Designing an antibody Fv against an archaeal DUF2283 protein

The target was a DUF2283 domain-containing protein from Archaea. Its modelled binding site spanned strands and the loops beside them, with hydrophobic side chains set among many charged ones.

The target's sequence was: MEATVENVDKLDVAYDKQRDVLYISFGEPREADESKLTENDIVVRYRHGKVVGLTIISFSKRLPPEH

The binder was an antibody Fv, which started as: VH: QVQLVQSGAEVKKPGSSVKVSCKASGGDFRSYSIGWVRQAPGQGLEWVGSVLPAVGLTNYARKFQGRVTITADKSSNIAYMELTSLRFEDTAVYYCARRYEEEEEEDDEPYYKYGEVWGQGTTVTVSS VL: QSALTQPPSASGSPGQSVTISCTGTYNDFGRYNDVSWYQQHAGKVPKLMIFEVSERASGVPDRFSGSKSGNTASLTVSGLQAEDEADYYCSSYNVFNDARVFGGGTKLTVL

This is the structural model for those sequences.
């Protein structure tokens, strides 16, 4: 699946430590109307058919170990 | 059109559990978050929690943490809210709700219809 | 989660404008939170009127408008009509995780 991303020059990032979820917004944070899970276990959030953000589940498990 | 149809009224004793269903028809069930809101008699609206069916990602209001479980069955297009250890103050109408967006055409021009559909409500009465 | 503060009642005569306020904390109206407004007639399910602070939901007349300044959101109903008599709730909506907080509600009476 291909996704069209706009406003890539203006990122906003929020981490929910309790649920281990990273949220990324492309441009100002906006409500999504549709959310789809990719094969990489990343949720793509859409508004009017355009990507407005990502929801990355189990984020800490994707980072390399600190040593 | 997107519709949400909820299960029927329930009468429960304190300390028991209730499981309310919310069947979605129309649209893509997996891609839209389902929220749960309750309203006690004569009171305002209170958010209970939500689930994104595609991944089962949930979020619960702190007040209900530990007592509520929200799930979604993608094969049947049904979301569930289960509330345990019921108390008299849990007496309320429980609603499921979902945002929607539909692309429509008028005179060959697309426009978007944005809103929120609510189920009809499920009355849960907790009495001894 | 804290409730948002609304006046318990508001009133106006037909044709007038009325504004309902909704005051939250910094966390309620932070960068990731949008304001929604709901209308509920007696015995009916709530209806989304305004989302993203100022955007009208489908079918909502343009005499309903929303705004926000600091920690206070406002719903303005202009050209007041008898059918506008209802309870109105503001809501803070987190655009990332769908968390919501509702205000206590305002009963709007059309005189």

All the structures and binding outcomes here came from computation, and none was measured. Binder residues carry H: for the heavy chain or L: for the light, and target residues have no prefix. Numbering runs sequentially along each chain and follows no antibody scheme.

The first trial combined H:Arg30Lys, H:Asn59Ala and L:Tyr93Trp. With these in place, predicted binding was about the same as for the starting design. In CDR-L3, the tyrosine had rested against Glu31, while the larger tryptophan also reached Arg30 and hydrogen-bonded to the backbone of Pro29. The lysine in CDR-H1 grazed Ser35 as the arginine had, and the alanine in CDR-H2 gave up a faint contact with Arg19. The pose shifted, trading other contacts around Asp33 and Ser35 for no net benefit, and the edits were dropped.

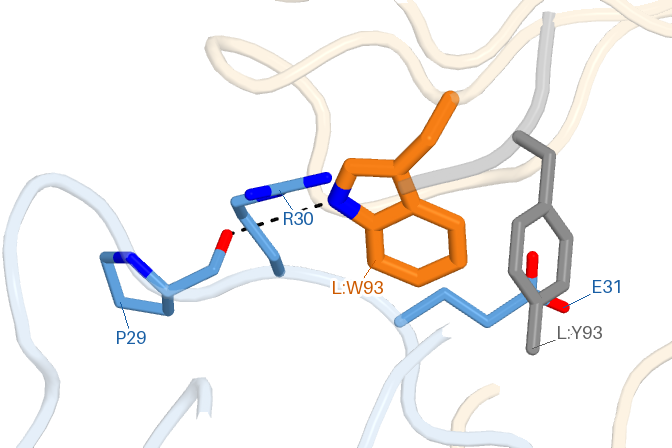
L:Tyr93Trp is shown in the new pose beside Pro29, Arg30 and Glu31, with the old side chain gray, the new one orange and target residues blue. These views use one predicted model apiece and draw its polar contacts as dashes; the description keeps to bonds found in a majority of the models.

Next came H:Arg99Tyr, in CDR-H3, and the prediction was reduced binding. The arginine had formed a salt bridge with Glu31, which a neutral tyrosine cannot do. The variant could not be placed reliably on the target, so the lost charge pairing was only a likely explanation. Arginine stayed.

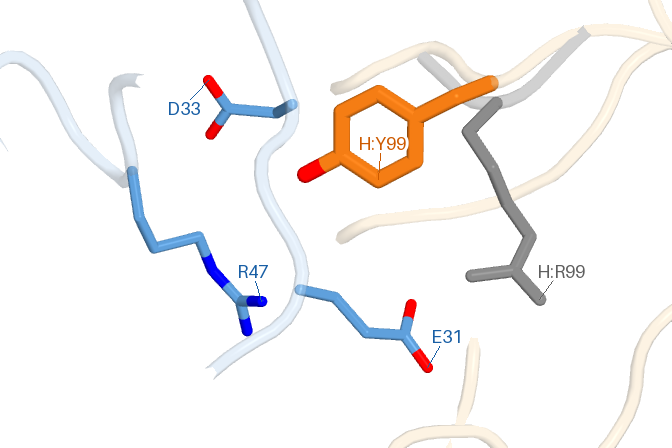
H:Arg99Tyr is overlaid on the earlier pose, near Glu31, Asp33 and Arg47.

Swapping in H:Leu57Pro gave a much weaker predicted binder. This CDR-H2 leucine had only brushed Val21, Tyr23 and Thr55, too little to explain so large a drop. Proline restricts the backbone and lacks an amide hydrogen, so it may have distorted the loop, though there was no dependable pose to check. The edit was discarded.

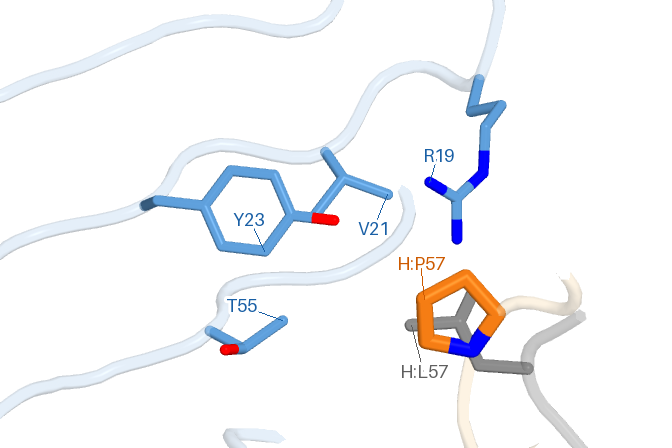
H:Leu57Pro is overlaid on the earlier pose, near Arg19, Val21, Tyr23 and Thr55.

With L:Tyr32Leu in place, computed binding was weaker than for the starting design. The CDR-L1 tyrosine had done two jobs, hydrogen-bonding to Asp12 and lying against Asp12, Ala14 and Pro29. Leucine offers neither the hydroxyl nor the flat ring. The variant's pose was uncertain, and either loss could have mattered. Tyrosine was retained.

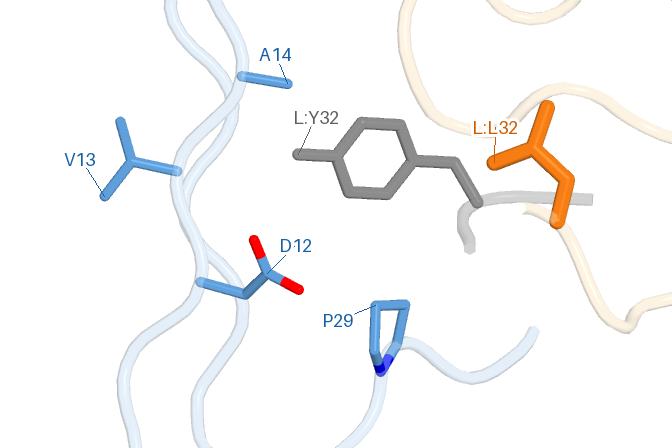
L:Tyr32Leu is overlaid on the earlier pose, beside Asp12, Val13, Ala14 and Pro29.

The following trial looked at L:Asn97Tyr, and the predicted call was sharply reduced binding. The asparagine, in CDR-L3, had made only glancing contact with Tyr23. Perhaps a bulky ring did not fit there, or the loop's shape depended on asparagine, but no trustworthy complex emerged to settle it. The starting design remained the best design so far.

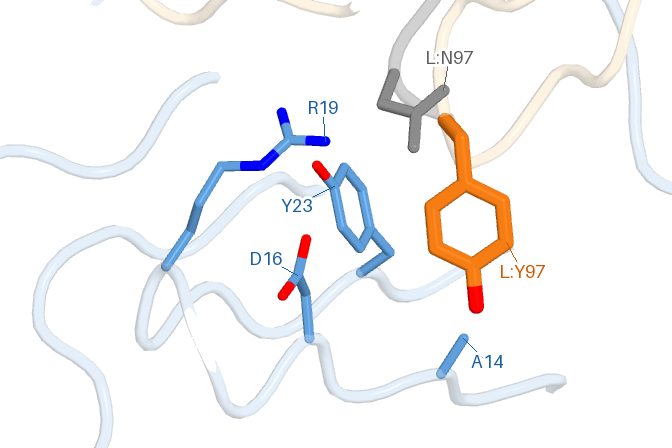
L:Asn97Tyr is shown with Ala14, Asp16, Arg19 and Tyr23.

Swapping in L:Phe96Leu gave a much stronger predicted binder. The CDR-L3 phenylalanine had touched Ala14, Tyr23, Ser25, Pro29 and Arg45, whereas leucine leaned on Tyr23 alone. Elsewhere, H:Tyr32 let go of Glu34, and L:Glu52 lost its packing and hydrogen bond with Glu31. Those losses did not explain a gain. One possibility was that a smaller hydrophobic side chain let the loop sit with less strain. This became the best design so far.

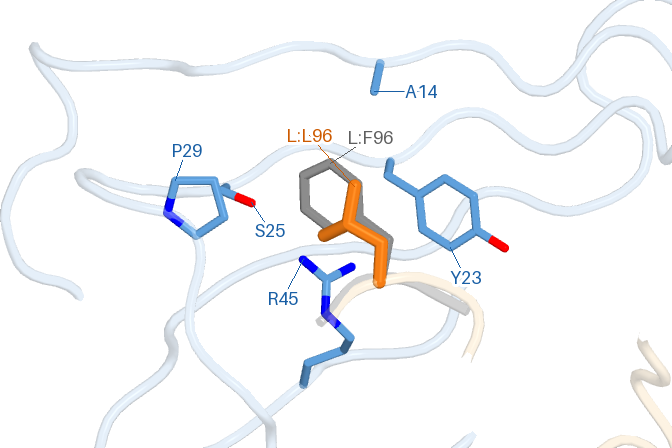
L:Phe96Leu is shown among Ala14, Tyr23, Ser25, Pro29 and Arg45.

With H:Leu57Val, H:Tyr112Phe and L:Asn97Tyr in place, modelled binding was far weaker than for the best design so far. In that design, H:Leu57 sat against Arg19 and Val21, H:Tyr112 of CDR-H3 against His48, and L:Asn97 against Tyr23. The variant had no well-defined pose. L:Asn97Tyr was the natural suspect, having done badly alone, but the shorter valine or the missing hydroxyl could have contributed. None was kept.

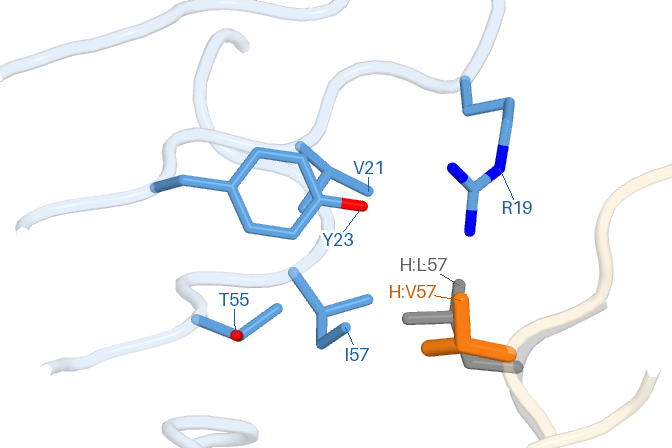
H:Leu57Val is overlaid on the earlier pose, near Arg19, Val21, Tyr23, Thr55 and Ile57.

Then came H:Leu57Glu with L:Leu96Tyr, and the prediction was greatly reduced binding. Glutamate put a charge where leucine had met Arg19 and the hydrophobic Val21. Tyrosine brought a ring back beside Tyr23, where leucine had already outdone phenylalanine. Either could have been costly, but the edits came together and the binding geometry was unresolved. Both leucines stayed.

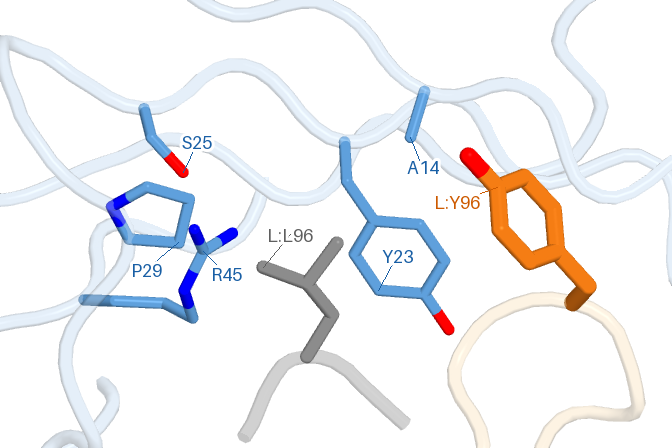
L:Leu96Tyr is overlaid on the earlier pose, among Ala14, Tyr23, Ser25, Pro29 and Arg45.

Swapping in H:Tyr32His and L:Tyr93Ser produced a binder expected to be stronger. The CDR-H1 tyrosine had pressed against Asp33 and hydrogen-bonded to its backbone, while histidine scarcely reached it. Serine gave up the light-chain tyrosine's contact with Glu31. H:Leu57 also left Arg19, and L:Glu52 lost its salt bridge to Arg30. The contacts did not account for the improvement, and neither edit could be credited alone. Both were carried forward.

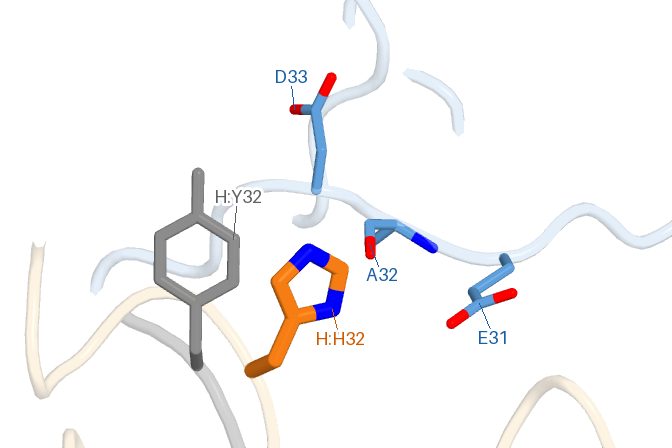
H:Tyr32His is shown beside Glu31, Ala32 and Asp33.

With H:Leu52Thr, H:Arg99Lys and L:Val95Ile in place, predicted binding was stronger than for the best design so far. Lysine preserved the salt bridge to Glu31 and also packed against that residue. Isoleucine, in CDR-L3, covered Pro29, Arg30 and Glu31 as valine had, with a little more hydrocarbon. Threonine, in CDR-H2, only skimmed Ser35, where leucine had rested.

Elsewhere, a potentially repulsive approach between H:Asp28 and Glu34 disappeared, as did the contact of H:Val55 with Ile57 and the hydrogen bond from H:Tyr114 to Glu31. A closer fit around Glu31 or less repulsion may have helped, but no edit was isolated. All three joined the best design so far.

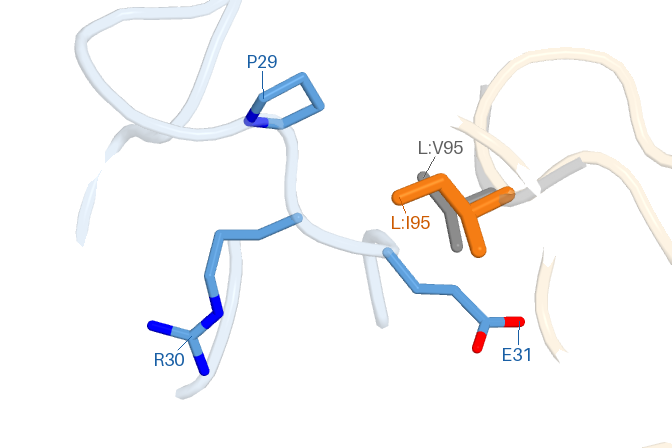
L:Val95Ile is shown against Pro29, Arg30 and Glu31.

Next were H:Tyr112Thr and L:Ile95Met, and the computed call was reduced binding. The short threonine lost the tyrosine's contact with His48, while methionine still lay along Pro29, Arg30 and Glu31. The missing ring was the more visible cause, although methionine's flexibility might also have carried a cost. Neither edit was adopted.

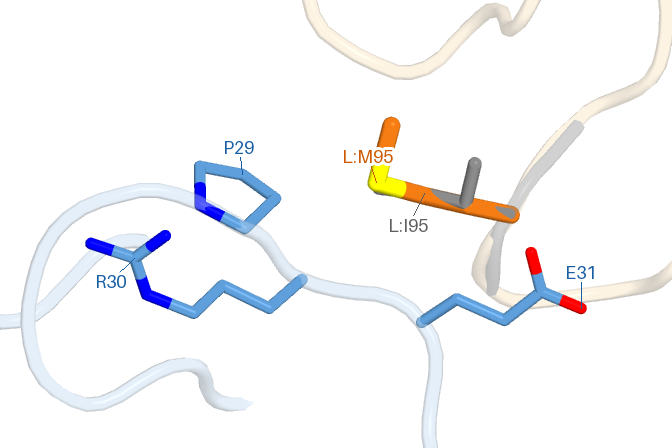
L:Ile95Met is shown against Pro29, Arg30 and Glu31.

Swapping in H:Asn59Lys and L:Asn97Lys left a far weaker predicted binder. The heavy-chain asparagine had been in contact with Arg19, and the light-chain one with Tyr23. No reliable arrangement was found for the variant. A lysine near Arg19 could have been repelled, and both positions may have had little room for long side chains. The asparagines remained.

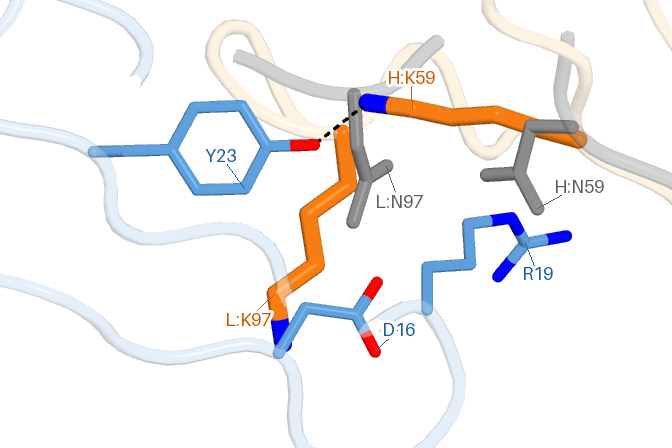
L:Asn97Lys and H:Asn59Lys are shown with Asp16, Arg19 and Tyr23.

With H:Thr58Ile and L:Arg31Ser in place, modelled binding was much weaker than for the best design so far. The CDR-L1 arginine had made salt bridges to Asp12 and Glu28 and rested on Pro29, while serine kept just a light touch on Pro29. In CDR-H2, the threonine's backbone hydrogen bond to Arg19 gave way to a marginal contact. Losing a long, positive side chain beside those acids seemed the likelier cause, though both edits may have hurt. They were set aside.

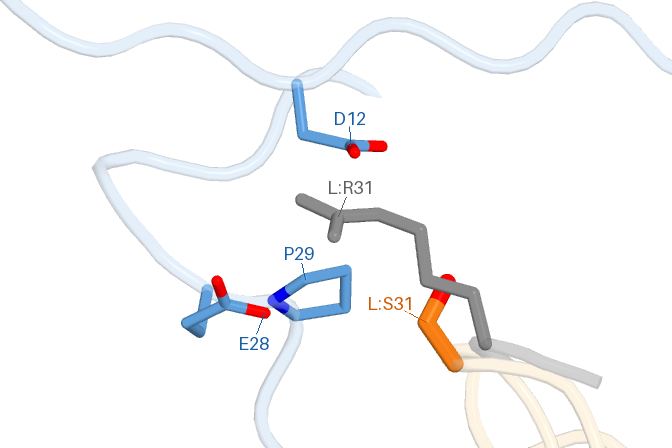
L:Arg31Ser is shown with Asp12, Glu28 and Pro29.

The next trial looked at H:Leu57Trp with L:Ile95Gly, and the prediction was strongly reduced binding. H:Leu57 by now sat against the target's Ile57, and tryptophan added Arg19 and Val21. Glycine made a backbone hydrogen bond to Arg45 but surrendered the packing along Pro29, Arg30 and Glu31. The pose moved, bringing H:Asp28 back near Glu34 and costing contacts with Leu37 and His48, among other changes. Uncovering the target loop, adding bulk in CDR-H2, or both may have unseated the binder. The pair was not kept.

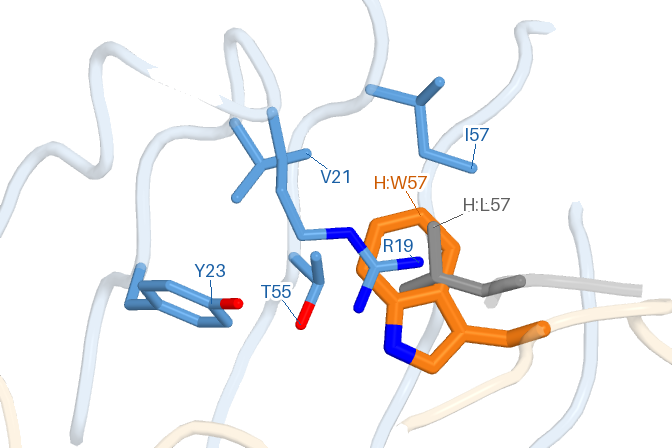
H:Leu57Trp is shown with Arg19, Val21, Tyr23, Thr55 and Ile57.

Swapping in H:Val55Ala gave a variant predicted to bind much like the best design so far. The CDR-H2 valine had touched Leu37 and Val43, and alanine reached only Leu37. New contacts from H:Ser31 to Glu34, H:Ala54 to Ser35 and H:Leu57 to Arg19 may have made up the difference. Valine stayed.

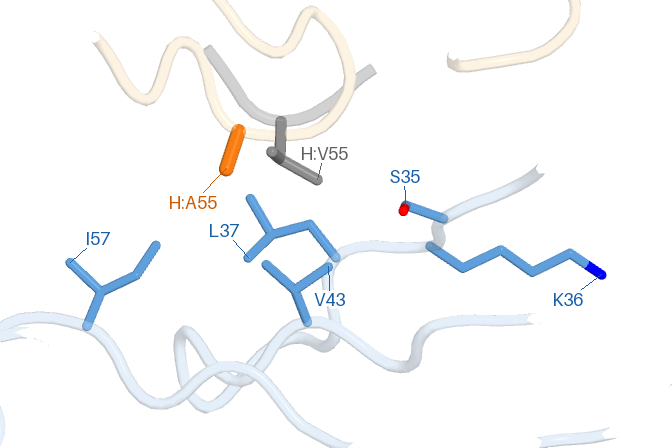
H:Val55Ala is shown with Ser35, Lys36, Leu37, Val43 and Ile57.

The best design overall carried H:Tyr32His, H:Leu52Thr, H:Arg99Lys, L:Tyr93Ser, L:Val95Ile and L:Phe96Leu. It was predicted to bind far better than the start, and its interface was modelled with confidence.

Its sequence was: VH: QVQLVQSGAEVKKPGSSVKVSCKASGGDFRSHSIGWVRQAPGQGLEWVGSVTPAVGLTNYARKFQGRVTITADKSSNIAYMELTSLRFEDTAVYYCARKYEEEEEEDDEPYYKYGEVWGQGTTVTVSS VL: QSALTQPPSASGSPGQSVTISCTGTYNDFGRYNDVSWYQQHAGKVPKLMIFEVSERASGVPDRFSGSKSGNTASLTVSGLQAEDEADYYCSSSNILNDARVFGGGTKLTVL

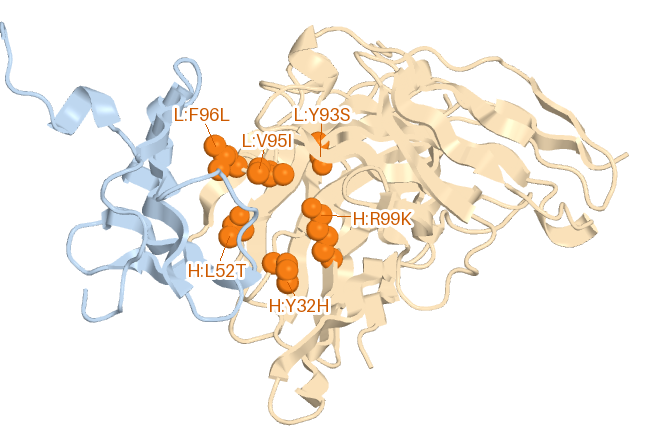
The whole final complex is shown with the target pale blue, the binder pale orange and the side chains that differ from the start as orange spheres.

So what did this target want from a binder? Around the loop from Glu28 to Glu31, the predictions favored complementary charge and close packing. That meant lysine or arginine at H:99 facing Glu31, arginine at L:31 facing Asp12 and Glu28, tyrosine at L:32 reaching Asp12 and Pro29, and a branched hydrophobic residue at L:95. Beside Tyr23 they favored modest size, with leucine at L:96, the only improvement traced to a single edit, and asparagine at L:97.

They also favored leucine at H:57 and, on evidence from combined edits only, tyrosine at H:112 against His48, with H:Thr58 and H:Asn59 beside Arg19. H:Glu101 met Arg47 and His48 but was never varied, and H:55 accepted valine or alanine against Leu37.

The predictions argued against rings at L:96 or L:97, proline at H:57 and loss of the positive charge at H:99. More tentatively, they argued against stripping back L:31 or L:95, and against lysines at H:59 and L:97. Extra contacts alone were a poor guide, since the favored designs shed several while keeping the charge pairs with Asp12 and Glu31.